Recognition of an Apple domain-containing protein by a nanobody

The target was an Apple domain-containing protein from Pseudomonadota: MIKTFKYSILGALLITIPAFSADMVFEKKENILLKGKISTVKTSKKFRNLEACQALCESRSSCAAFTLDTSKGSCTILKNVSKEVSSSNATSGIKQ

The starting binder was a nanobody (VHH) of 122 residues: EVQLVESGGGVVQPGGSLRLSCAASGFRFSLLTMYWYRQAAGIERELIASISSLGSTKYVDSVKGRFTISRDNSENTMYLQMNSLRAEDTGLYYCARHVLRASRGGGPKTYWGQGTLVTVSS

This is the structural model for those sequences.
């Protein structure tokens, strides 16, 4: 005699493999300021470091690149890159 | 997988010339800033030249005017033309690219080639 068990967990299987969401890679560009279409500029202390500026770009699907400018204290999020400019106070990343 | 392969090293007399190549594979070369480093015996690797994806170049003072970095995006290859070589230019020459991995994926990383040896001796 087969006992009928209610399985209401079928929807949970679609959630189990989000592991690839964090395999994003950036090409690092030391002493380079990137220009292009700006999405966002953050100047708060929270974003004045490379890890946080990179993470902000990772969080946005429209981000193609970022520039951390330590002289201005800014993290700039770009939708595209049109120009690279030498700057000793900047570190940038282009999303691969 | 990212692969960088240097070639063109050899033995040359002072005042001579060599052209190094760095062949790249496994990524979008045209988007990269590429770097040349060198390492003399007993010394840490030093950056000597860079070329941006748009062709902008930088050199350290010790090689400026003697070395020329260039790139050919259609061949996925970077070059270093070395002229007026001196004994202090002797060392292992590496091409490199710098990468920022996702924060949970280990952070900053440099990809190196195997190096090509340049010996300047009389």
């Amino acid at each position: 005699m087969i006992k009928t068990f209610k399985y209401s967990i079928l929807g949970a299987l679609l959630i189990t493999i989000p592991a690839f969401s964090a395999d994003m890679v950036f090409e690092k560009k030391e002493n380079i300021l990137l220009k292009g279409k700006i999405s966002t500029v953050k100047t708060s202390k929270k974003f004045r470091n490379l890890e946080a500026c990179q993470a902000l770009c990772e969080s946005r699907s429209s981000c193609a690149a970022f520039t951390l400018d330590t002289s201005k204290g800014s993290c700039t999020i770009l939708k595209n890159v049109s120009k690279e400019v030498s700057s000793s106070n900047a570190t940038s990343g282009i999303k691969q | 997988e990212v692969q960088l392969v240097e070639s063109g090293g050899g033995v040359v007399q002072p005042g001579g010339s060599l052209r190094l190549s760095c062949a790249a594979s496994g990524f979008r070369f045209s988007l990269l800033t590429m770097y040349w480093y060198r390492q003399a015996a007993g010394i840490e690797r030093e950056l000597i030249a860079s070329i941006s994806s748009l062709g902008s170049t930088k050199y350290v003072d010790s090689v400026k005017g003697r070395f020329t970095i260039s790139r050919d995006n259609s061949e996925n290859t970077m070059y270093l033309q070395m002229n007026s070589l001196r004994a202090e230019d002797t060392g292992l020459y590496y091409c490199a690219r710098h990468v920022l991995r996702a924060s949970r994926g280990g952070g900053p990383k440099t990809y190196w080639g195997q190096g090509t040896l340049v010996t300047v001796s009389s």

The site centered on a target strand running from Val25 to Glu30, flanked by a helix bearing Leu50, Glu51, Gln54 and Glu58 and by a strand bearing Glu84. The nanobody's CDR3 loop paired with the target backbone, its His98, Leu100 and Ala102 hydrogen-bonding to target Lys28, Phe26 and Met24, respectively. CDR1 met target Glu27 and Lys29, and CDR2 reached target Glu84.

All structures, gains, losses and neutral effects described here were computed, not measured. Numbering is sequential along each chain and follows no antibody scheme. Each design was made by mutating the best binder so far, called the parent, and was compared with it.

1. The binder bearing H98S+S103G+R104S was predicted to hold the target less well than the parent. Binder His98 had paired with the backbone of target Lys28, whereas the other two residues only grazed the target. The mutant could not be placed reliably. Serine can make the same backbone bond, so the loss may have reflected the missing imidazole or a loop loosened by glycine.

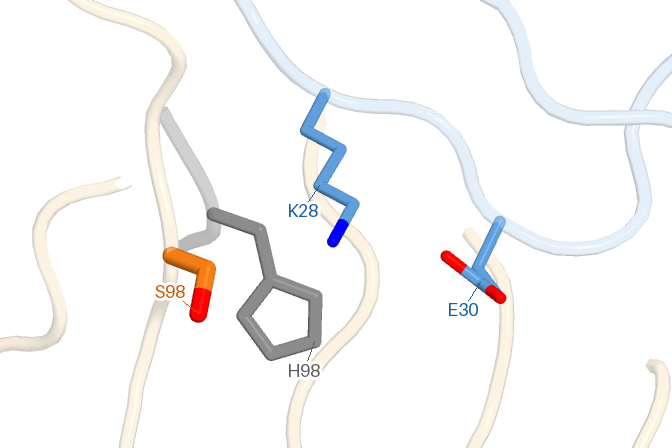
H98S beside target Lys28 and Glu30, with the old side chain gray, the new one orange and target residues blue, as in all close-ups. Each close-up shows one of several predicted models, with close polar atoms joined by dashes; the description keeps to bonds found in a majority of the models.

2. R97H+L100Q+S103H reduced predicted target engagement. In the parent, binder Arg97 formed a salt bridge with target Glu27, and binder Leu100 lay against target Lys28 and Leu50. No dependable complex emerged. Removing a charge and making a nonpolar contact polar were both plausible causes.

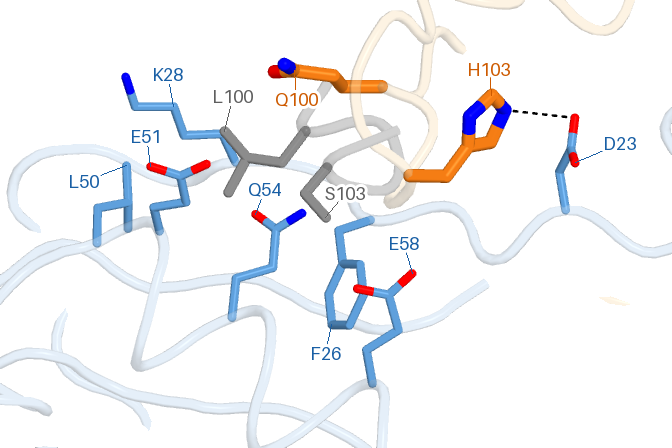
L100Q+S103H with target Phe26, Lys28, Leu50, Glu51, Gln54 and Glu58.

3. With K58H+L100R+A102L, the binder ranked below the parent in predicted binding, and its placement was uncertain. Arginine put a long, charged side chain where leucine had met target Leu50, a likely mismatch, although the other mutations may have contributed.

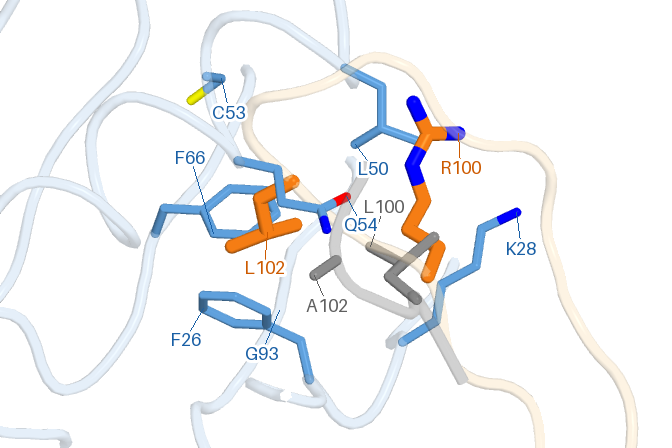
L100R+A102L laid onto the parent's pose, near target Phe26, Lys28, Leu50, Gln54 and Phe66.

4. T33G+R101S was computed to be unfavorable for binding. Binder Thr33 had hydrogen-bonded to target Lys29, and the backbone of binder Arg101 to target Gln54. Glycine offers no side chain for such a bond, but without a trustworthy model of the complex the cause remained open.

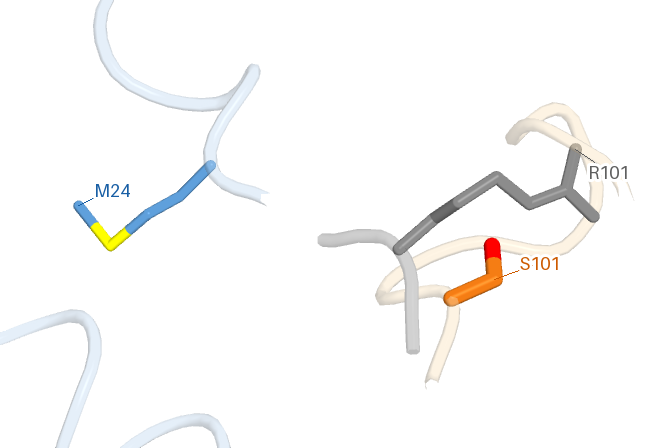
R101S laid onto the parent's pose, near target Met24.

5. For L32I+R97S, the estimated effect on binding was unfavorable. Both original residues had engaged target Glu27, the leucine by packing and the arginine by charge. The mutant found no convincing position, perhaps because both contacts were disturbed at once.

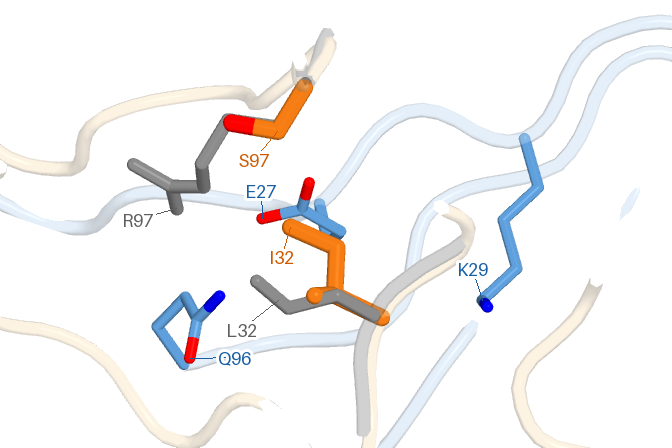
L32I+R97S laid onto the parent's pose, near target Glu27, Lys29 and Gln96.

6. The binder bearing S53R+S103T was expected to hold the target about as well as the parent. Binder Thr103 settled against the target helix and hydrogen-bonded to its Glu58, while binder Arg53 gave up serine's bond to target Glu84. The salt bridge to target Glu27 also disappeared, although binder Thr33 now bonded to that residue. Gains and losses apparently balanced, and the starting binder remained the parent.

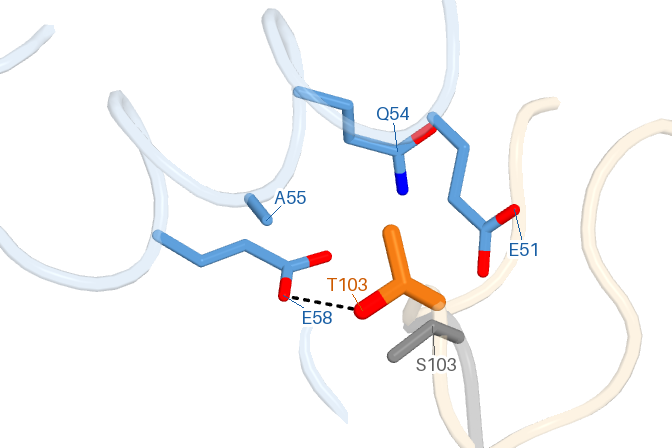
S103T with target Glu51, Gln54, Ala55 and Glu58.

7. L32F+H98D+R104S lowered modelled target engagement and left the binding mode unresolved. Binder Leu32 had rested on target Glu27, and binder His98 had paired with target Lys28. A bulkier ring at the first position, or a negative charge near target Glu30 at the second, might have been poorly tolerated.

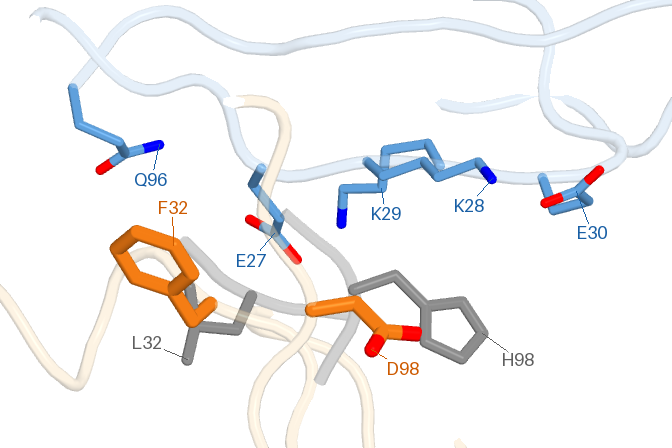
L32F+H98D with target Glu27, Lys28, Lys29, Glu30 and Gln96.

8. With T33N+L54Q+S56Y, the binder ranked far above the parent in predicted binding. Binder Asn33 kept the hydrogen bond to target Lys29 and added packing, binder Gln54 stayed on target Glu84, and binder Tyr56 covered target Val85 and Ser86, where serine had scarcely reached. Nearby, binder Tyr35 and Ser53 gained bonds to target Glu30 and Lys29, respectively, and binder Ser52 met target Ile32. CDR1 and CDR2 seemed to fit more closely as a whole, though no single mutation could be credited. This design became the parent.

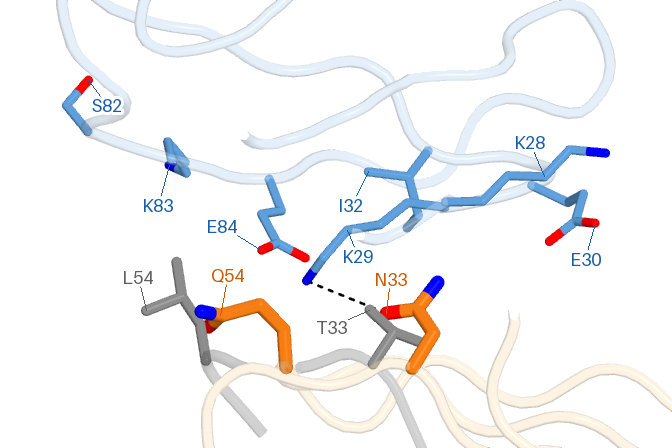
T33N+L54Q with target Lys29, Glu30, Ile32, Lys83 and Glu84.

9. L32R+Y35R+R104K was predicted to be strongly unfavorable for binding. Binder Leu32 had packed against target Glu27, and binder Tyr35 had both touched and hydrogen-bonded to target Glu30. No reliable complex was obtained, suggesting that opposite charge could not substitute for fit beside these glutamates.

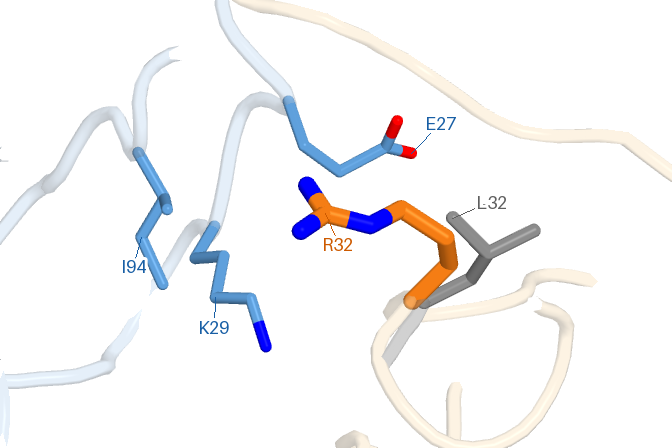
L32R laid onto the parent's pose, near target Glu27, Lys29 and Ile94.

10. For F27M+N33T+Y35F, the computed effect on binding was a large loss. Binder Phe35, lacking tyrosine's hydroxyl, lost the bond to target Glu30, and the restored binder Thr33 only brushed target Lys29. Binder position 27 lost its marginal contacts. Several CDR2 contacts vanished too, suggesting that the polar groups of CDR1 helped seat the neighboring loop.

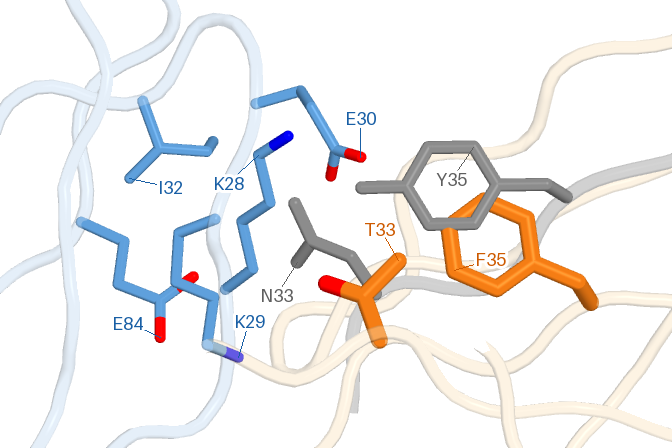
N33T+Y35F with target Lys28, Lys29, Glu30, Ile32 and Glu84.

11. The binder bearing L31Q+V99W+L100F was predicted to hold the target far less well than the parent. Binder Leu100 had nestled among target Phe26, Lys28, Leu50, Gln54 and Phe66, with binder Val99 lying lightly along the central strand. The mutant had no well-defined placement, possibly because adjacent aromatic rings crowded the backbone pairing.

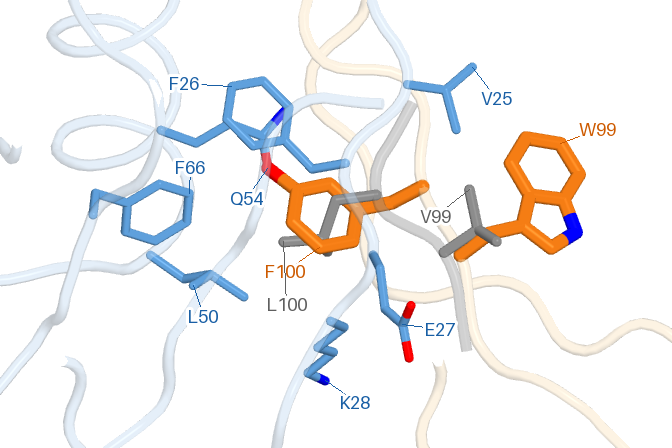
V99W+L100F with target Val25, Phe26, Lys28, Leu50, Gln54 and Phe66.

12. Y56Q+H98Y+A102R greatly reduced computed target engagement. Binder Gln56 traded packing for a hydrogen bond to target Ser86, and binder Arg102 added one to the backbone of target Ala22. Binder Tyr98 kept the backbone pairing, but binder positions 98 and 35 both lost their hydrogen bonds to target Glu30. The peripheral gains apparently could not offset the losses.

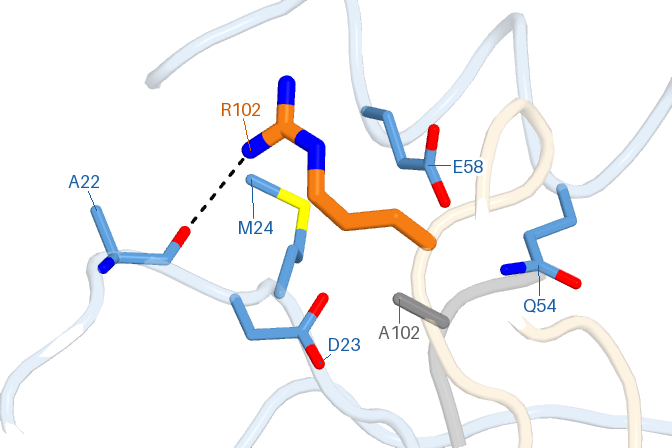
A102R with target Ala22, Asp23, Met24, Gln54 and Glu58.

13. With Y35H+Y56V+L100Y, the binder fell far below the parent in predicted binding and could not be positioned with confidence. Histidine may have been too short to reach target Glu30, valine too small to cover target Val85 and Ser86, or tyrosine too large for the leucine's niche.

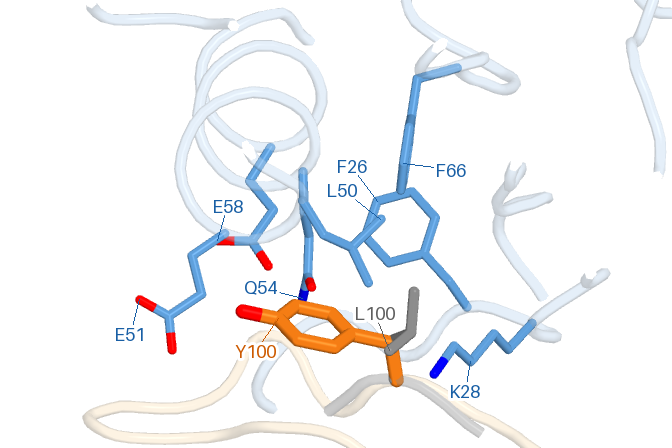
L100Y laid onto the parent's pose, near target Phe26, Lys28, Leu50, Gln54 and Phe66.

14. Y56L+H98F+R104L was modelled as strongly unfavorable for binding. Binder Leu56 shifted the packing toward target Glu84, and binder position 104 still made no lasting contact. Binder Phe98 preserved the backbone pairing, but its ring could not hydrogen-bond to target Glu30, and binder Tyr35 lost that partner as well. The parallel with design 12 pointed to these bonds as important.

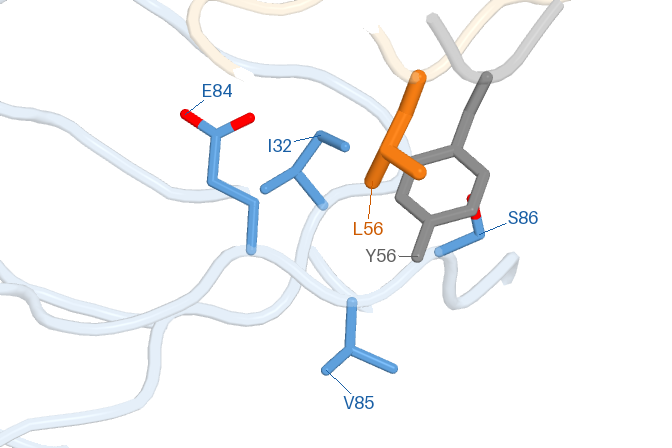
Y56L with target Ile32, Glu84, Val85 and Ser86.

15. For A102D+S103R+G105R, the estimated effect on binding was roughly neutral. Binder Arg105 formed a salt bridge with target Asp23. However, binder Asp102 lost the backbone bond to target Met24 and sat near the like charge of target Glu58, while binder Leu100 lost some packing. These effects may have cancelled, and design 8 remained the parent.

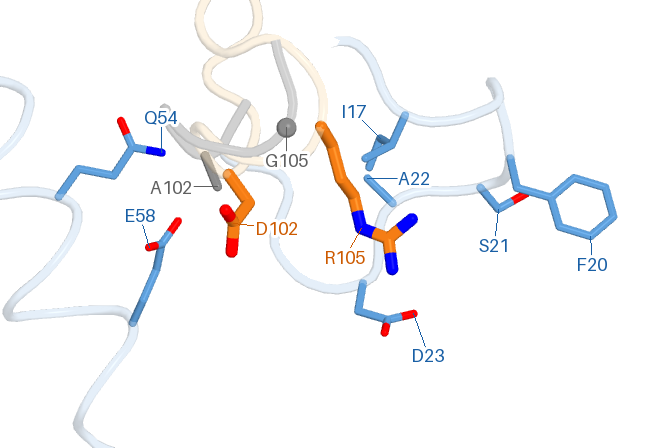
A102D+G105R, with the parent laid onto the new pose, near target Ser21, Ala22, Asp23, Gln54 and Glu58.

16. The binder bearing Y56L+A102K was expected to hold the target better than the parent. Binder Leu56 left target Ser86 and packed against target Ile32, Glu84 and Val85, a partly nonpolar surface suited to leucine. Binder Lys102 kept the backbone bond to target Met24 but formed no salt bridge. Binder Tyr35 and Ser52 gained bonds to the backbone of target Lys28 and to target Glu84, respectively. Because Y56L also appeared in design 14, that loss probably involved its companion mutations. Design 16 became the parent.

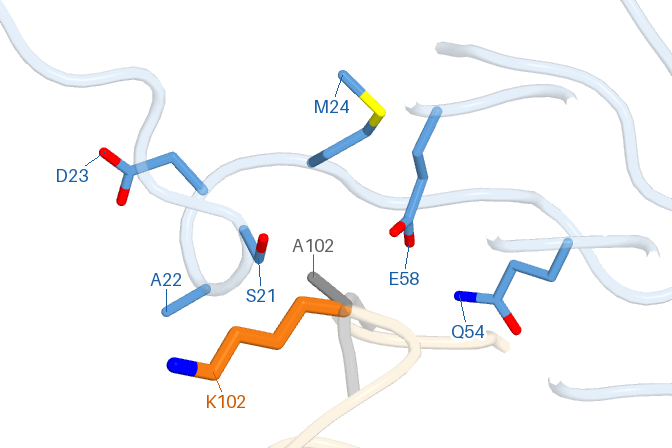
A102K with target Ser21, Ala22, Asp23, Met24, Gln54 and Glu58.

17. L31R+L100F+S103K sharply reduced predicted target engagement, and no credible complex emerged. In the parent, binder Leu31 bonded through its backbone to target Lys29, and binder Ser103 to target Glu58. Either contact could have suffered, but the recurrence of L100F from design 11 suggested that the ring fitted poorly beside target Phe26 and Phe66.

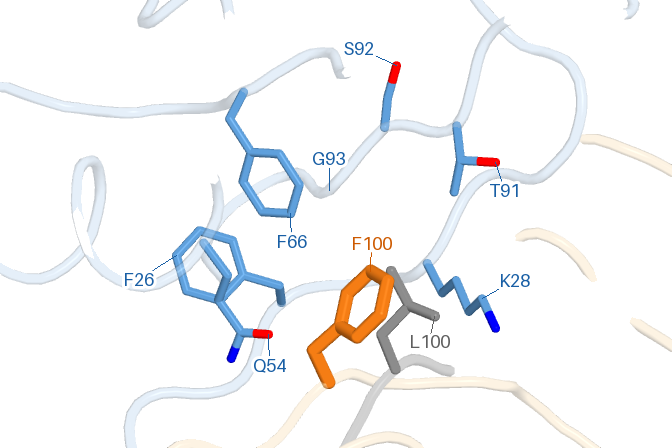
L100F with target Phe26, Lys28, Gln54 and Phe66.

18. With S103K+R104S+Y111V, the binder ranked above the parent in predicted binding. Binder Lys103 exchanged serine's bonds to target Glu58 for packing and a salt bridge with target Glu51, while the other two positions made no steady contact. Binder Asn33 and Lys102 gained bonds to the target backbone, although some CDR1 and CDR2 bonds were lost. The new charge pair was a plausible cause of the gain, but it was not tested alone. All three mutations were kept.

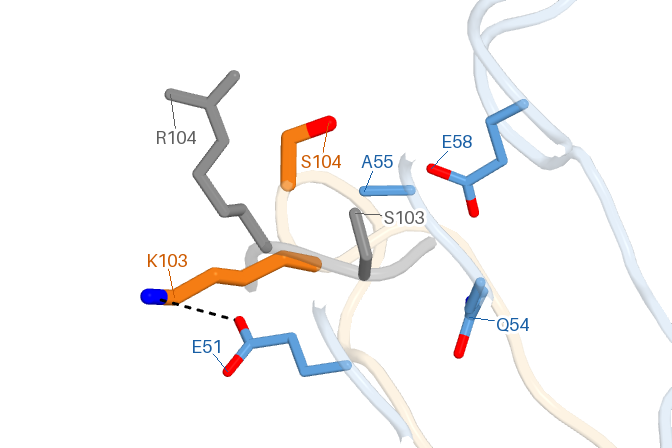
S103K+R104S with target Glu51, Gln54, Ala55 and Glu58.

Design 18 was the best overall, with a confidently modelled interface and predicted binding far better than at the start. It differed from the starting binder by T33N+L54Q+S56L+A102K+S103K+R104S+Y111V.

Its sequence was: EVQLVESGGGVVQPGGSLRLSCAASGFRFSLLNMYWYRQAAGIERELIASISSQGLTKYVDSVKGRFTISRDNSENTMYLQMNSLRAEDTGLYYCARHVLRKKSGGGPKTVWGQGTLVTVSS

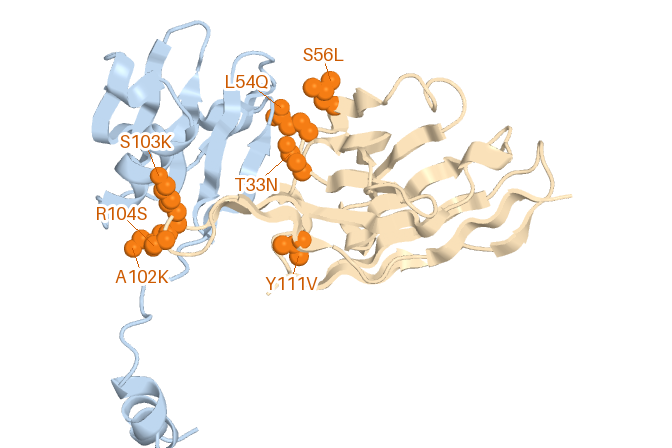
The whole final complex, with the target pale blue, the binder pale orange and side chains that differ from the start as orange spheres.

The predictions favored a binder whose CDR3 backbone paired with target Met24, Phe26 and Lys28. Within that register, they favored leucine at binder position 100 for the niche by target Leu50, and binder His98 and Tyr35 as hydrogen-bond partners for target Glu30. Binder Leu32 and Arg97 suited target Glu27, although design 6 suggested that loss of the salt bridge could be offset. Around this core, the preferred designs placed the binder's polar Asn33, Ser53 and Gln54 by target Lys29 and Glu84, a side chain capable of packing at binder position 56, and lysines at binder positions 102 and 103, the latter reaching target Glu51. Binder position 104 offered little direct contact.

The predictions argued against polar, charged or aromatic replacements for binder Leu100, and against sacrificing the hydrogen bonds to target Glu30. Added positive charge was accommodated toward the tip of CDR3, but accompanied losses at binder positions 31, 32, 35 and 100. Because every design combined mutations, each of these preferences remained an inference.